A nanobody against a GreA/GreB C-terminal domain protein

The target was an Oxalicibacterium protein containing the C-terminal domain of the GreA/GreB transcription elongation factors.

Target sequence, possibly one domain of the protein: MKNQRYLAQHDAATLYQLAEQRLRLDGADIDAAEQLSDIVATANRLQPTTRRKNTVALYASVSYASMLSGQAACITLVPPHEADGAAGKVSVLTPIGLALIGRCCDTTVDVHLPSGRIEKIRILEVRNDANLCRDSMA

Starting nanobody: QVQLQESGGGLVQAGGSLRLSCAGSGRTSSILFSAWFRQAPGKEREFVSSIYMPRGTTVYRDSVKGRFTIARDNAANAVYLQMNSLKPEDTAVYYCAAPFYYGEFPYWGQGTQVTVSS

In silico complex, binder last:
């Protein structure tokens, strides 16, 4: 599989701690937390001097579109406790969040839906700086 | 709010071309995506093509890739769908659409009929 993930060391540590905490709480998102733990365990680490501005990190704004349904969105990827659908802040522990984390801009990725169906999306833009794109809050 | 208006539909022979236009008015500066959908009689509405406005990046349904081209004209506040090598199965009402918020397409035009004869 060529759909590798890339995480800065700091982000990987944060995501690992998030997954471990959710696993210990035995909450409704245990399956998502296990998936996140596997993602962190297998992701390539970015070199300390190398940044990939085009890979999805926590707090990135990501624009994507489905290659089949045409569904399209601009979201900000956040920890679960910061999720806010009205503000476009989507938890990393959702199916779309798990599909996006660590992935590169201009790639096609699979979203594994709870129904068992797989949606294919294309990542159209990733913004990792402190200036979020207009998540259409205007 | 946003208002969308399609034009350019019509009757054309197979192998021919048409160019659809989608003119937007209202608060169009917040539109991140513009898309074309189509609906043939008795069928569900289906995605045709979309453009991500900030970068101009396009997505196409497989059955139209290489034949249809979506493009934007920011000065005219319009989006176009150039349809070449038309086939009878492209016959449908074509709608332009734009999402307002995260993930939804609340703005739709009235539709323009495209009919491709053998």
């Amino acid at each position: 599989m060529k759909n590798q993930r890339y995480l800065a060391q700091h982000d990987a540590a944060t995501l690992y701690q998030l997954a471990e905490q959710r696993l210990r709480l035995d909450g409704a998102d245990i399956d998502a937390a296990e998936q996140l733990s596997d993602i962190v365990a297998t992701a390539n680490r970015l070199q300390p001097t190398t940044r990939r501005k085009n890979t999805v990190a926590l707090y990135a704004s990501v624009s994507y579109a489905s290659m089949l349904s045409g569904q399209a969105a601009c979201i900000t990827l956040v920890p679960p406790h910061e999720a806010d659908g009205a503000a476009g802040k989507v938890s990393v522990l959702t199916p779309i969040g798990l599909a996006l984390i660590g992935r590169c801009c201009d790639t096609t990725v699979d979203v594994h839906l709870p129904s068992g169906r797989i949606e294919k999306i294309r990542i159209l833009e990733v913004r990792n700086d402190a200036n979020l794109c207009r998540d259409s809050m205007a | 709010q946003v208002q969308l208006q399609e034009s350019g539909g019509g009757l054309v022979q197979a192998g021919g071309s048409l160019r659809l236009s989608c003119a937007g008015s209202g608060r169009t500066s917040s539109i991140l995506f513009s898309a074309w959908f189509r609906q043939a009689p008795g069928k569900e509405r289906e995605f045709v093509s979309s453009i991500y406005m900030p970068r101009g990046t396009t997505v196409y349904r497989d059955s139209v890739k290489g034949r249809f081209t979506i493009a934007r004209d920011n000065a005219a506040n319009a989006v176009y769908l150039q349809m070449n090598s038309l086939k009878p199965e492209d016959t449908a009402v074509y709608y332009c659409a734009a999402p307002f918020y995260y993930g939804e397409f609340p703005y739709w035009g009235q539709g323009t009929q495209v009919t491709v004869s053998s």

The site lay mainly on the target's strands, taking in a strand-loop-strand segment from Ser63 to Cys74, the stretch from Lys120 to Glu125, and Asp106. It offered small side chains, accessible backbone and several charges. Numbering runs sequentially along each chain rather than following an antibody scheme. Every gain, loss or unchanged result below, like every structure, was computed rather than measured.

1. The binder mutation p.Pro54Lys ranked far below the starting design. Pro54 in CDR2 had only grazed target Glu125, and the lysine variant could not be placed reliably on the target. Although lysine might seem suited to a nearby acid, proline's rigidity may have mattered more by shaping the loop.

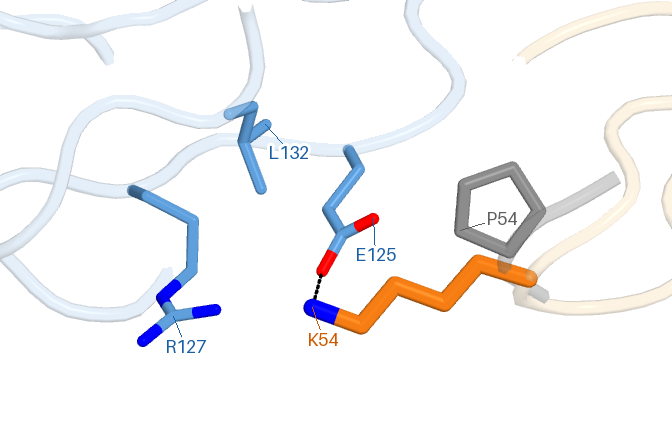
The p.Pro54Lys mutation, with the old side chain gray, the new one orange, and target Glu125, Arg127 and Leu132 blue. In every panel, a dashed line is a polar contact in that particular model; the text follows the consensus of the predictions, so the two can differ.

2. With p.Tyr101Lys, predicted binding was stronger, and the variant became the current lead. Tyr101 in CDR3 had made no consistent contact, while the lysine brushed target Ala73 and Ala86. Such light contacts did not readily explain the gain.

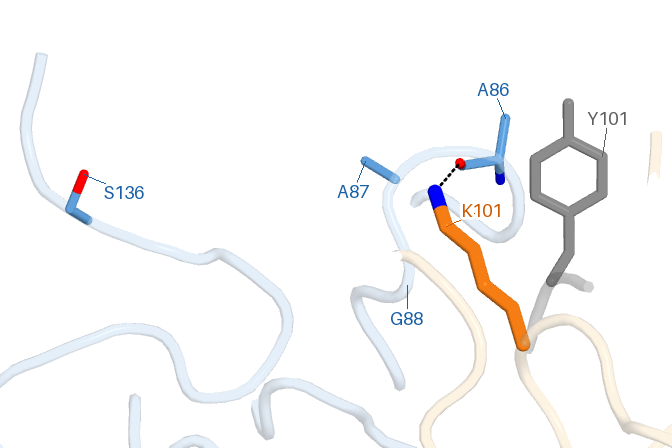
The p.Tyr101Lys mutation with target Ala86, Ala87, Gly88 and Ser136.

3. The pair p.Pro54Leu + p.Arg55His ranked far lower than the current lead. Binder Arg55 had formed a salt bridge with target Asp106, hydrogen-bonded to the backbone of target Leu124 and rested against the adjacent Glu125. The variant had no dependable binding geometry. Histidine, shorter and mostly uncharged, was probably a poor substitute, but the accompanying loss of proline could also have been responsible.

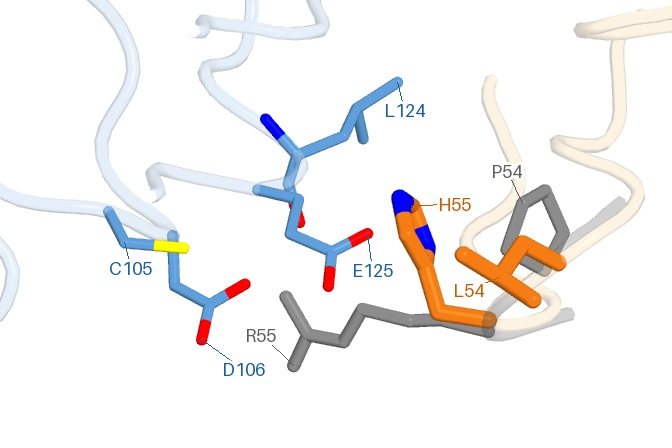
The p.Pro54Leu + p.Arg55His variant overlaid on the earlier pose, with target Cys105, Asp106, Leu124 and Glu125.

4. Predicted binding was much weaker after p.Tyr52His. Tyr52 in CDR2 had lain against target Ser63, Leu124 and Glu125, hydrogen-bonding to the serine and glutamate. No trustworthy pose emerged with histidine, whose smaller ring may have been unable to cover the leucine while reaching those polar partners.

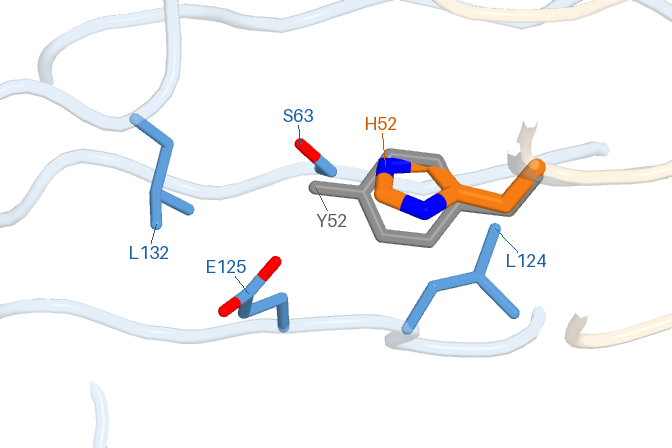
The p.Tyr52His variant overlaid on the earlier pose, with target Ser63, Leu124 and Glu125.

5. The mutation p.Tyr102His left the ranking about the same and was not kept. In the current lead, Tyr102 of CDR3 rested on target Gly85 and Gly88. Histidine lay against target Ala87 and Gly88 and hydrogen-bonded to the latter's backbone, perhaps making up for its smaller surface.

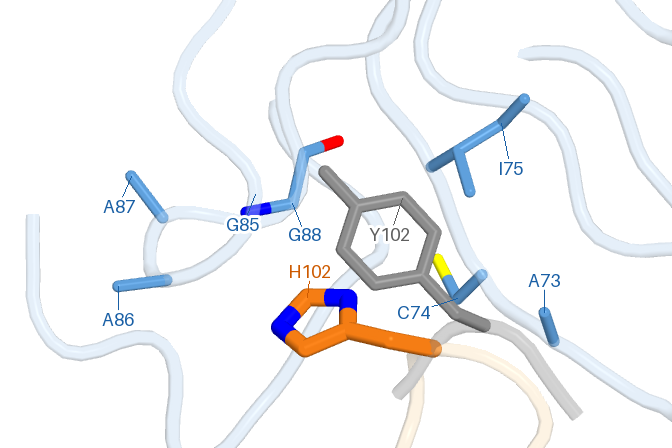
The p.Tyr102His mutation with target Gly85, Ala86, Ala87 and Gly88.

6. Combining p.Lys101Val + p.Tyr102Ser weakened predicted binding. The valine, like the lysine before it, made only glancing contacts, now with target Ala73 and Cys74. The serine scarcely reached target Ala73, and the ring's contact with the target glycines was gone. Lost aromatic surface was a plausible cause, though it could not be separated from the lost charge.

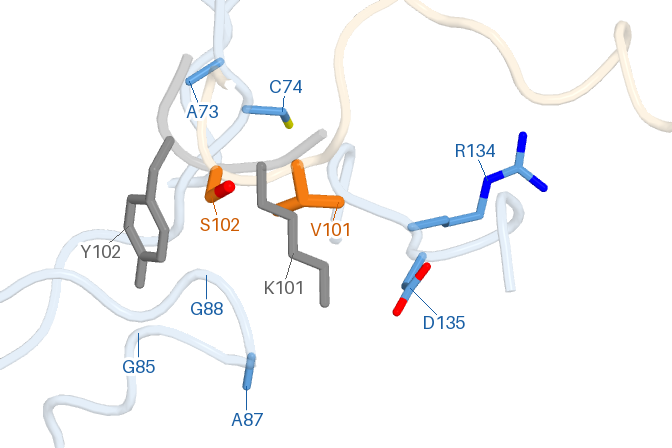
The p.Lys101Val + p.Tyr102Ser pair with target Ala73, Cys74, Gly85 and Gly88.

7. The variant p.Phe33Val + p.Gly103Ser ranked much lower. Phe33 in CDR1 had nestled among target Tyr64, Ala72, Ala73 and Leu124, while Gly103 in CDR3 had shared a backbone-to-backbone hydrogen bond with target Ala72. With both replaced, the binder's placement became uncertain. Either lost packing or a disturbed CDR3 backbone might have accounted for this.

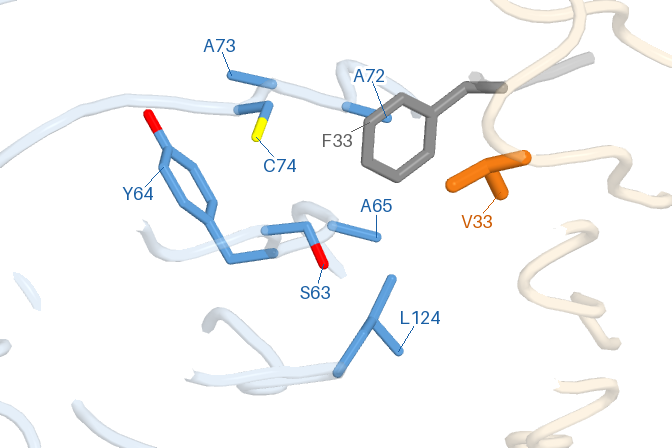
The p.Phe33Val mutation with target Tyr64, Ala72, Ala73 and Leu124.

8. The variant p.Phe33Val + p.Pro106Asp ranked higher and became the current lead. The valine only skimmed target Ala72, and CDR3 position 106 had no lasting contact before or after. The pose shifted, however. Binder Thr57 gained packing and a hydrogen bond with target Asp106, and binder Lys101 bonded to the backbone of target Ser136. Binder Tyr52 lost its hold on target Ser63, and binder Tyr102 left target Gly88. Neither mutation could be credited alone. Since valine was acceptable here, the drop in trial 7 may have reflected the binder's Ser103, or the absence of its new aspartate.

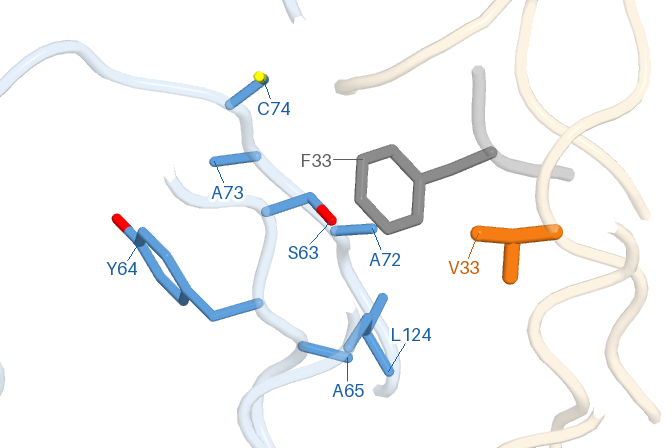
The p.Phe33Val mutation with target Ser63, Tyr64, Ala72 and Leu124.

9. Predicted binding was essentially unchanged by p.Phe100Leu, which was not carried forward. Neither side chain at this CDR3 position engaged the target consistently. The hydrogen bond from binder Lys101 to target Ser136 disappeared, suggesting that it had contributed little.

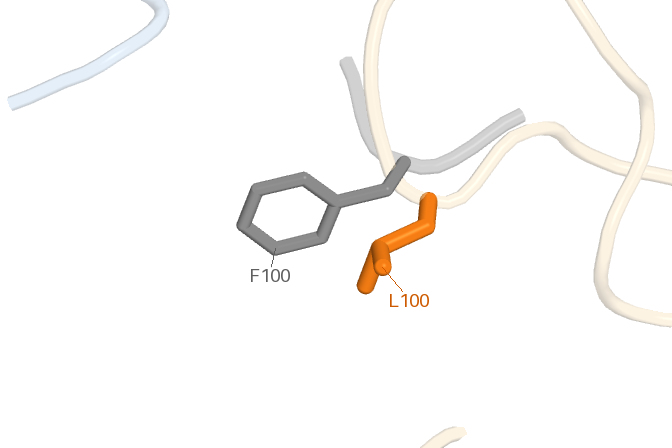
The p.Phe100Leu mutation, with no target residue near enough to be drawn.

10. The pair p.Tyr102Phe + p.Gly103Met ranked about level with the current lead, which stayed in place. Phenylalanine kept the tyrosine's contacts, by now target Ser63, Ala72, Ala73 and Cys74, and added target Ser136. Methionine made a backbone hydrogen bond to target Gln71 in place of glycine's bond to target Ala72, while binder Phe105 lost contact with that glutamine. In this combination, neither the hydroxyl nor the glycine appeared essential.

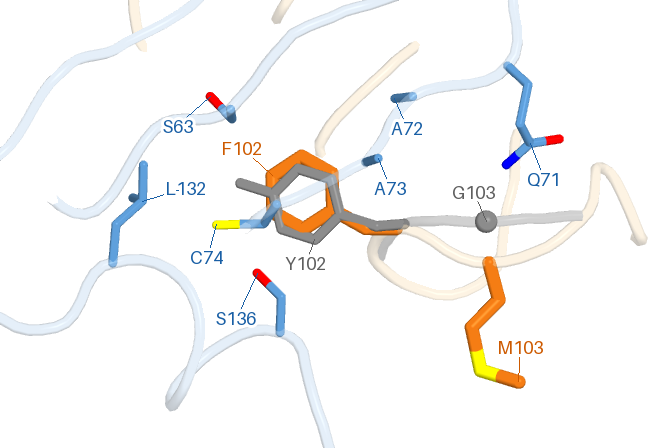
The p.Tyr102Phe + p.Gly103Met pair with target Gln71, Ala72, Ala73, Cys74 and Ser136.

11. With p.Tyr52Lys + p.Phe105Trp, predicted binding was far weaker. Binder Tyr52 had covered target Leu124 and Glu125 and hydrogen-bonded to the latter, while Phe105 in CDR3 had lain over target Gly70 and Gln71. The variant yielded no reliable complex. A flexible amine may have been no replacement for the tyrosine, even beside an acid, although the bulkier tryptophan could have shared the blame.

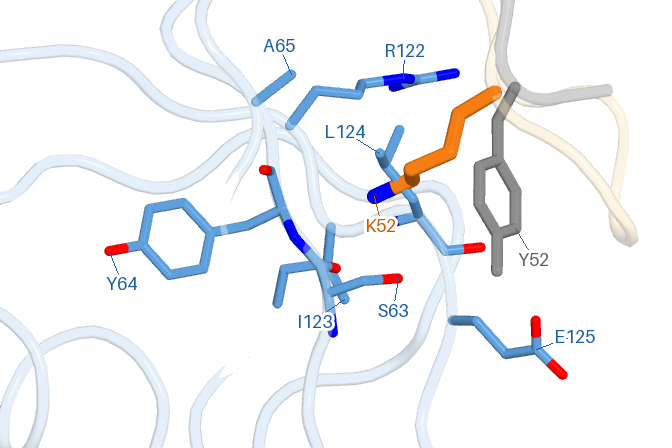
The p.Tyr52Lys mutation overlaid on the earlier pose, with target Ser63, Arg122, Leu124 and Glu125.

12. The mutation p.Tyr52Phe ranked far lower. It preserved the ring and removed only the hydroxyl, yet the binder could no longer be positioned with confidence. This pointed to the hydrogen bond with target Glu125 as an important anchor.

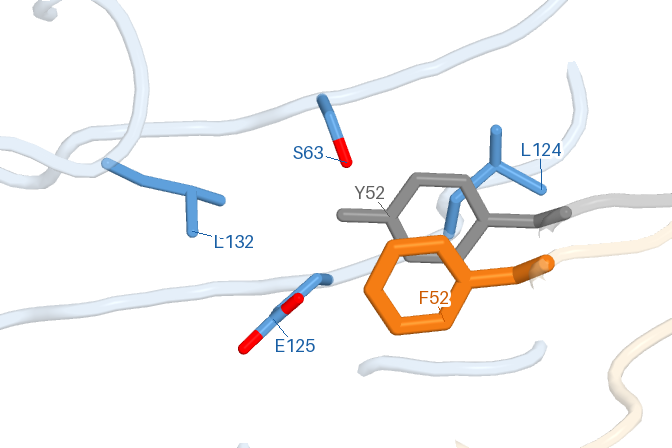
The p.Tyr52Phe mutation with target Ser63, Leu124 and Glu125.

13. Together, p.Pro99Thr + p.Phe105Tyr strengthened predicted binding, and both entered the current lead. CDR3 position 99 made no regular contact in either form. Binder Tyr105 stayed against target Gly70 and added a hydrogen bond to its backbone, while contact with target Gln71 lapsed, as did the bond from binder Lys101 to target Ser136. Glycine leaves its backbone open to both a ring and a hydroxyl, which may explain the gain, but an indirect effect of the threonine remained possible.

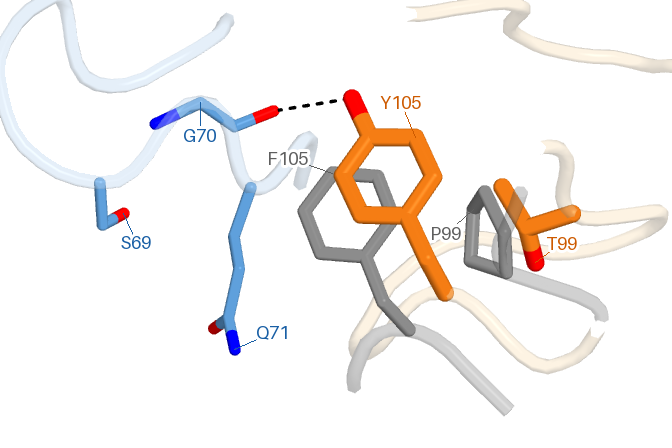
The p.Pro99Thr + p.Phe105Tyr pair with target Ser69, Gly70 and Gln71.

14. After p.Tyr105His, the design ranked far below the current lead. The tyrosine's packing and hydrogen bond at target Gly70 gave way to an uncertain pose. Because phenylalanine had served here earlier without a hydroxyl, histidine's smaller, more polar ring was probably part of the problem.

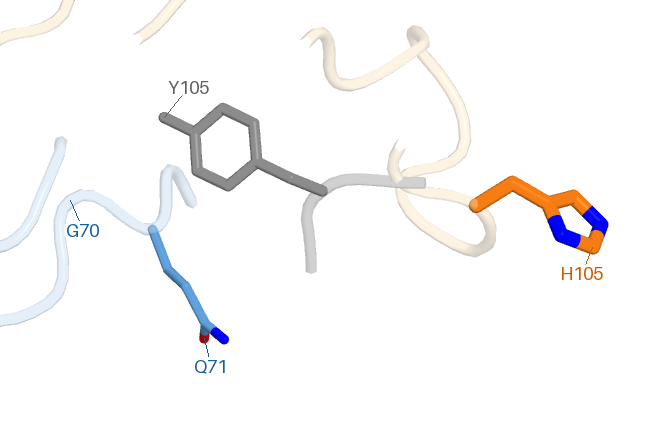
The p.Tyr105His variant overlaid on the earlier pose, with target Gly70 and Gln71.

15. Much weaker predicted binding followed p.Tyr52Ile. Isoleucine still touched target Leu124 but lost target Glu125, as did binder Arg55. The hydrogen bonds from binder Thr57 to target Asp106 and from the backbone of binder Thr58 to target Arg122 also vanished, although binder Tyr105 gained contact with target Gln71. The tyrosine at binder position 52 thus seemed to help seat much of CDR2.

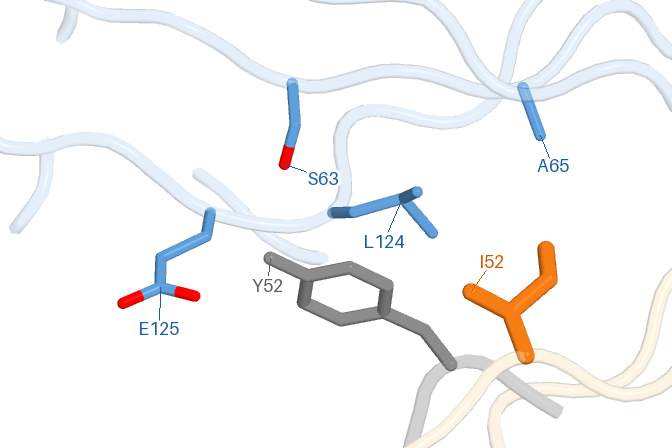
The p.Tyr52Ile mutation with target Ser63, Ala65, Leu124 and Glu125.

16. The pair p.Tyr52Trp + p.Tyr102Gln ranked lower. Tryptophan kept a hydrogen bond to target Glu125 and lay against target Ser63, Ala72 and Leu124. Glutamine retained target Ala72, Ala73 and Cys74 and bonded to the cysteine's backbone, but lost target Ser63 and Ser136. A large ring with a donor may explain why the decline was milder than with other replacements of binder Tyr52, though the cost could not be assigned to either mutation.

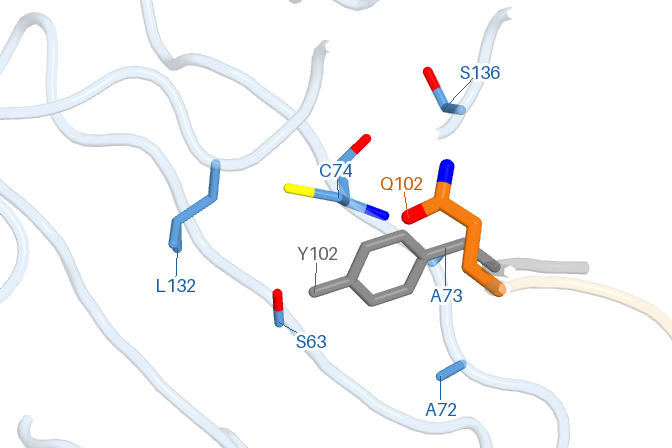
The p.Tyr102Gln mutation with target Ser63, Ala72, Ala73, Cys74 and Ser136.

17. The mutation p.Thr57Ile made little difference to the ranking and was not adopted. Isoleucine at this CDR2 position kept contact with target Asp106 and Leu124 and added target Cys105, but gave up threonine's hydrogen bond. Binder Arg55 lost its salt bridge and its bond to the target backbone, and binder Thr58 lost its bond to target Arg122. Extra nonpolar contact and a new hydrogen bond from binder Tyr102 to target Ser63 may have offset these losses.

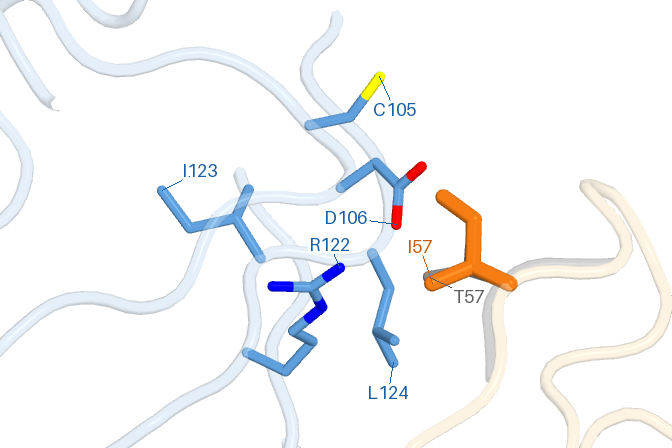
The p.Thr57Ile mutation with target Cys105, Asp106, Arg122 and Leu124.

The best design came from trial 13 and carried p.Phe33Val + p.Pro99Thr + p.Tyr101Lys + p.Phe105Tyr + p.Pro106Asp. It ranked far higher than the starting nanobody, and its interface was predicted with confidence.

Final sequence: QVQLQESGGGLVQAGGSLRLSCAGSGRTSSILVSAWFRQAPGKEREFVSSIYMPRGTTVYRDSVKGRFTIARDNAANAVYLQMNSLKPEDTAVYYCAATFKYGEYDYWGQGTQVTVSS

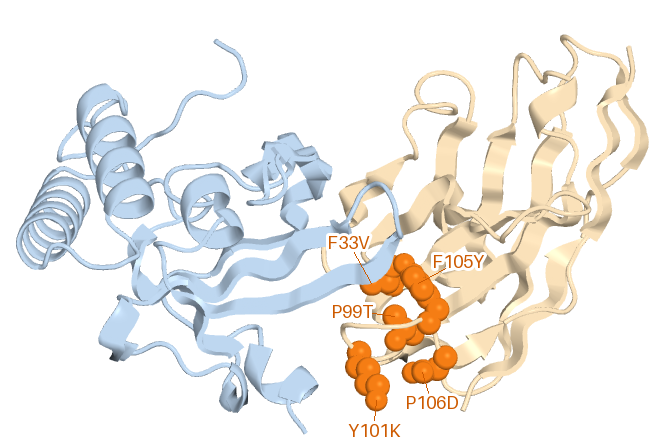
The whole final complex, with the target pale blue, the binder pale orange and the side chains that differ from the start as orange spheres.

The predictions favored a binder that held the target's Leu124 and Glu125 with CDR2, and its Gly70 to Cys74 segment with CDR3. The clearest preference was tyrosine at binder position 52, apparently for a broad ring combined with a donor that reached target Glu125. Binder position 105 did best with tyrosine over target Gly70. Binder position 102 was more permissive, as variants with other aromatic rings there held their rank, and its neighbor Gly103 contributed through its backbone.

Around these positions, binder Arg55 and Thr57 supplied a positive charge and a hydroxyl for target Asp106, though these bonds appeared exchangeable for other contacts. The backbone of binder Thr58 engaged target Arg122, nonpolar binder Phe47 and Val59 covered the target loop around Met67, and binder Asp62 paired with target Lys120. Lysine was preferred to tyrosine at binder position 101 without a clear structural reason.

The predictions argued against replacing binder Tyr52, even with phenylalanine, and against lysine at binder position 54 or histidine at 105. Replacing binder Arg55 or removing the ring at binder position 102 was also disfavored, though only on the evidence of paired mutations.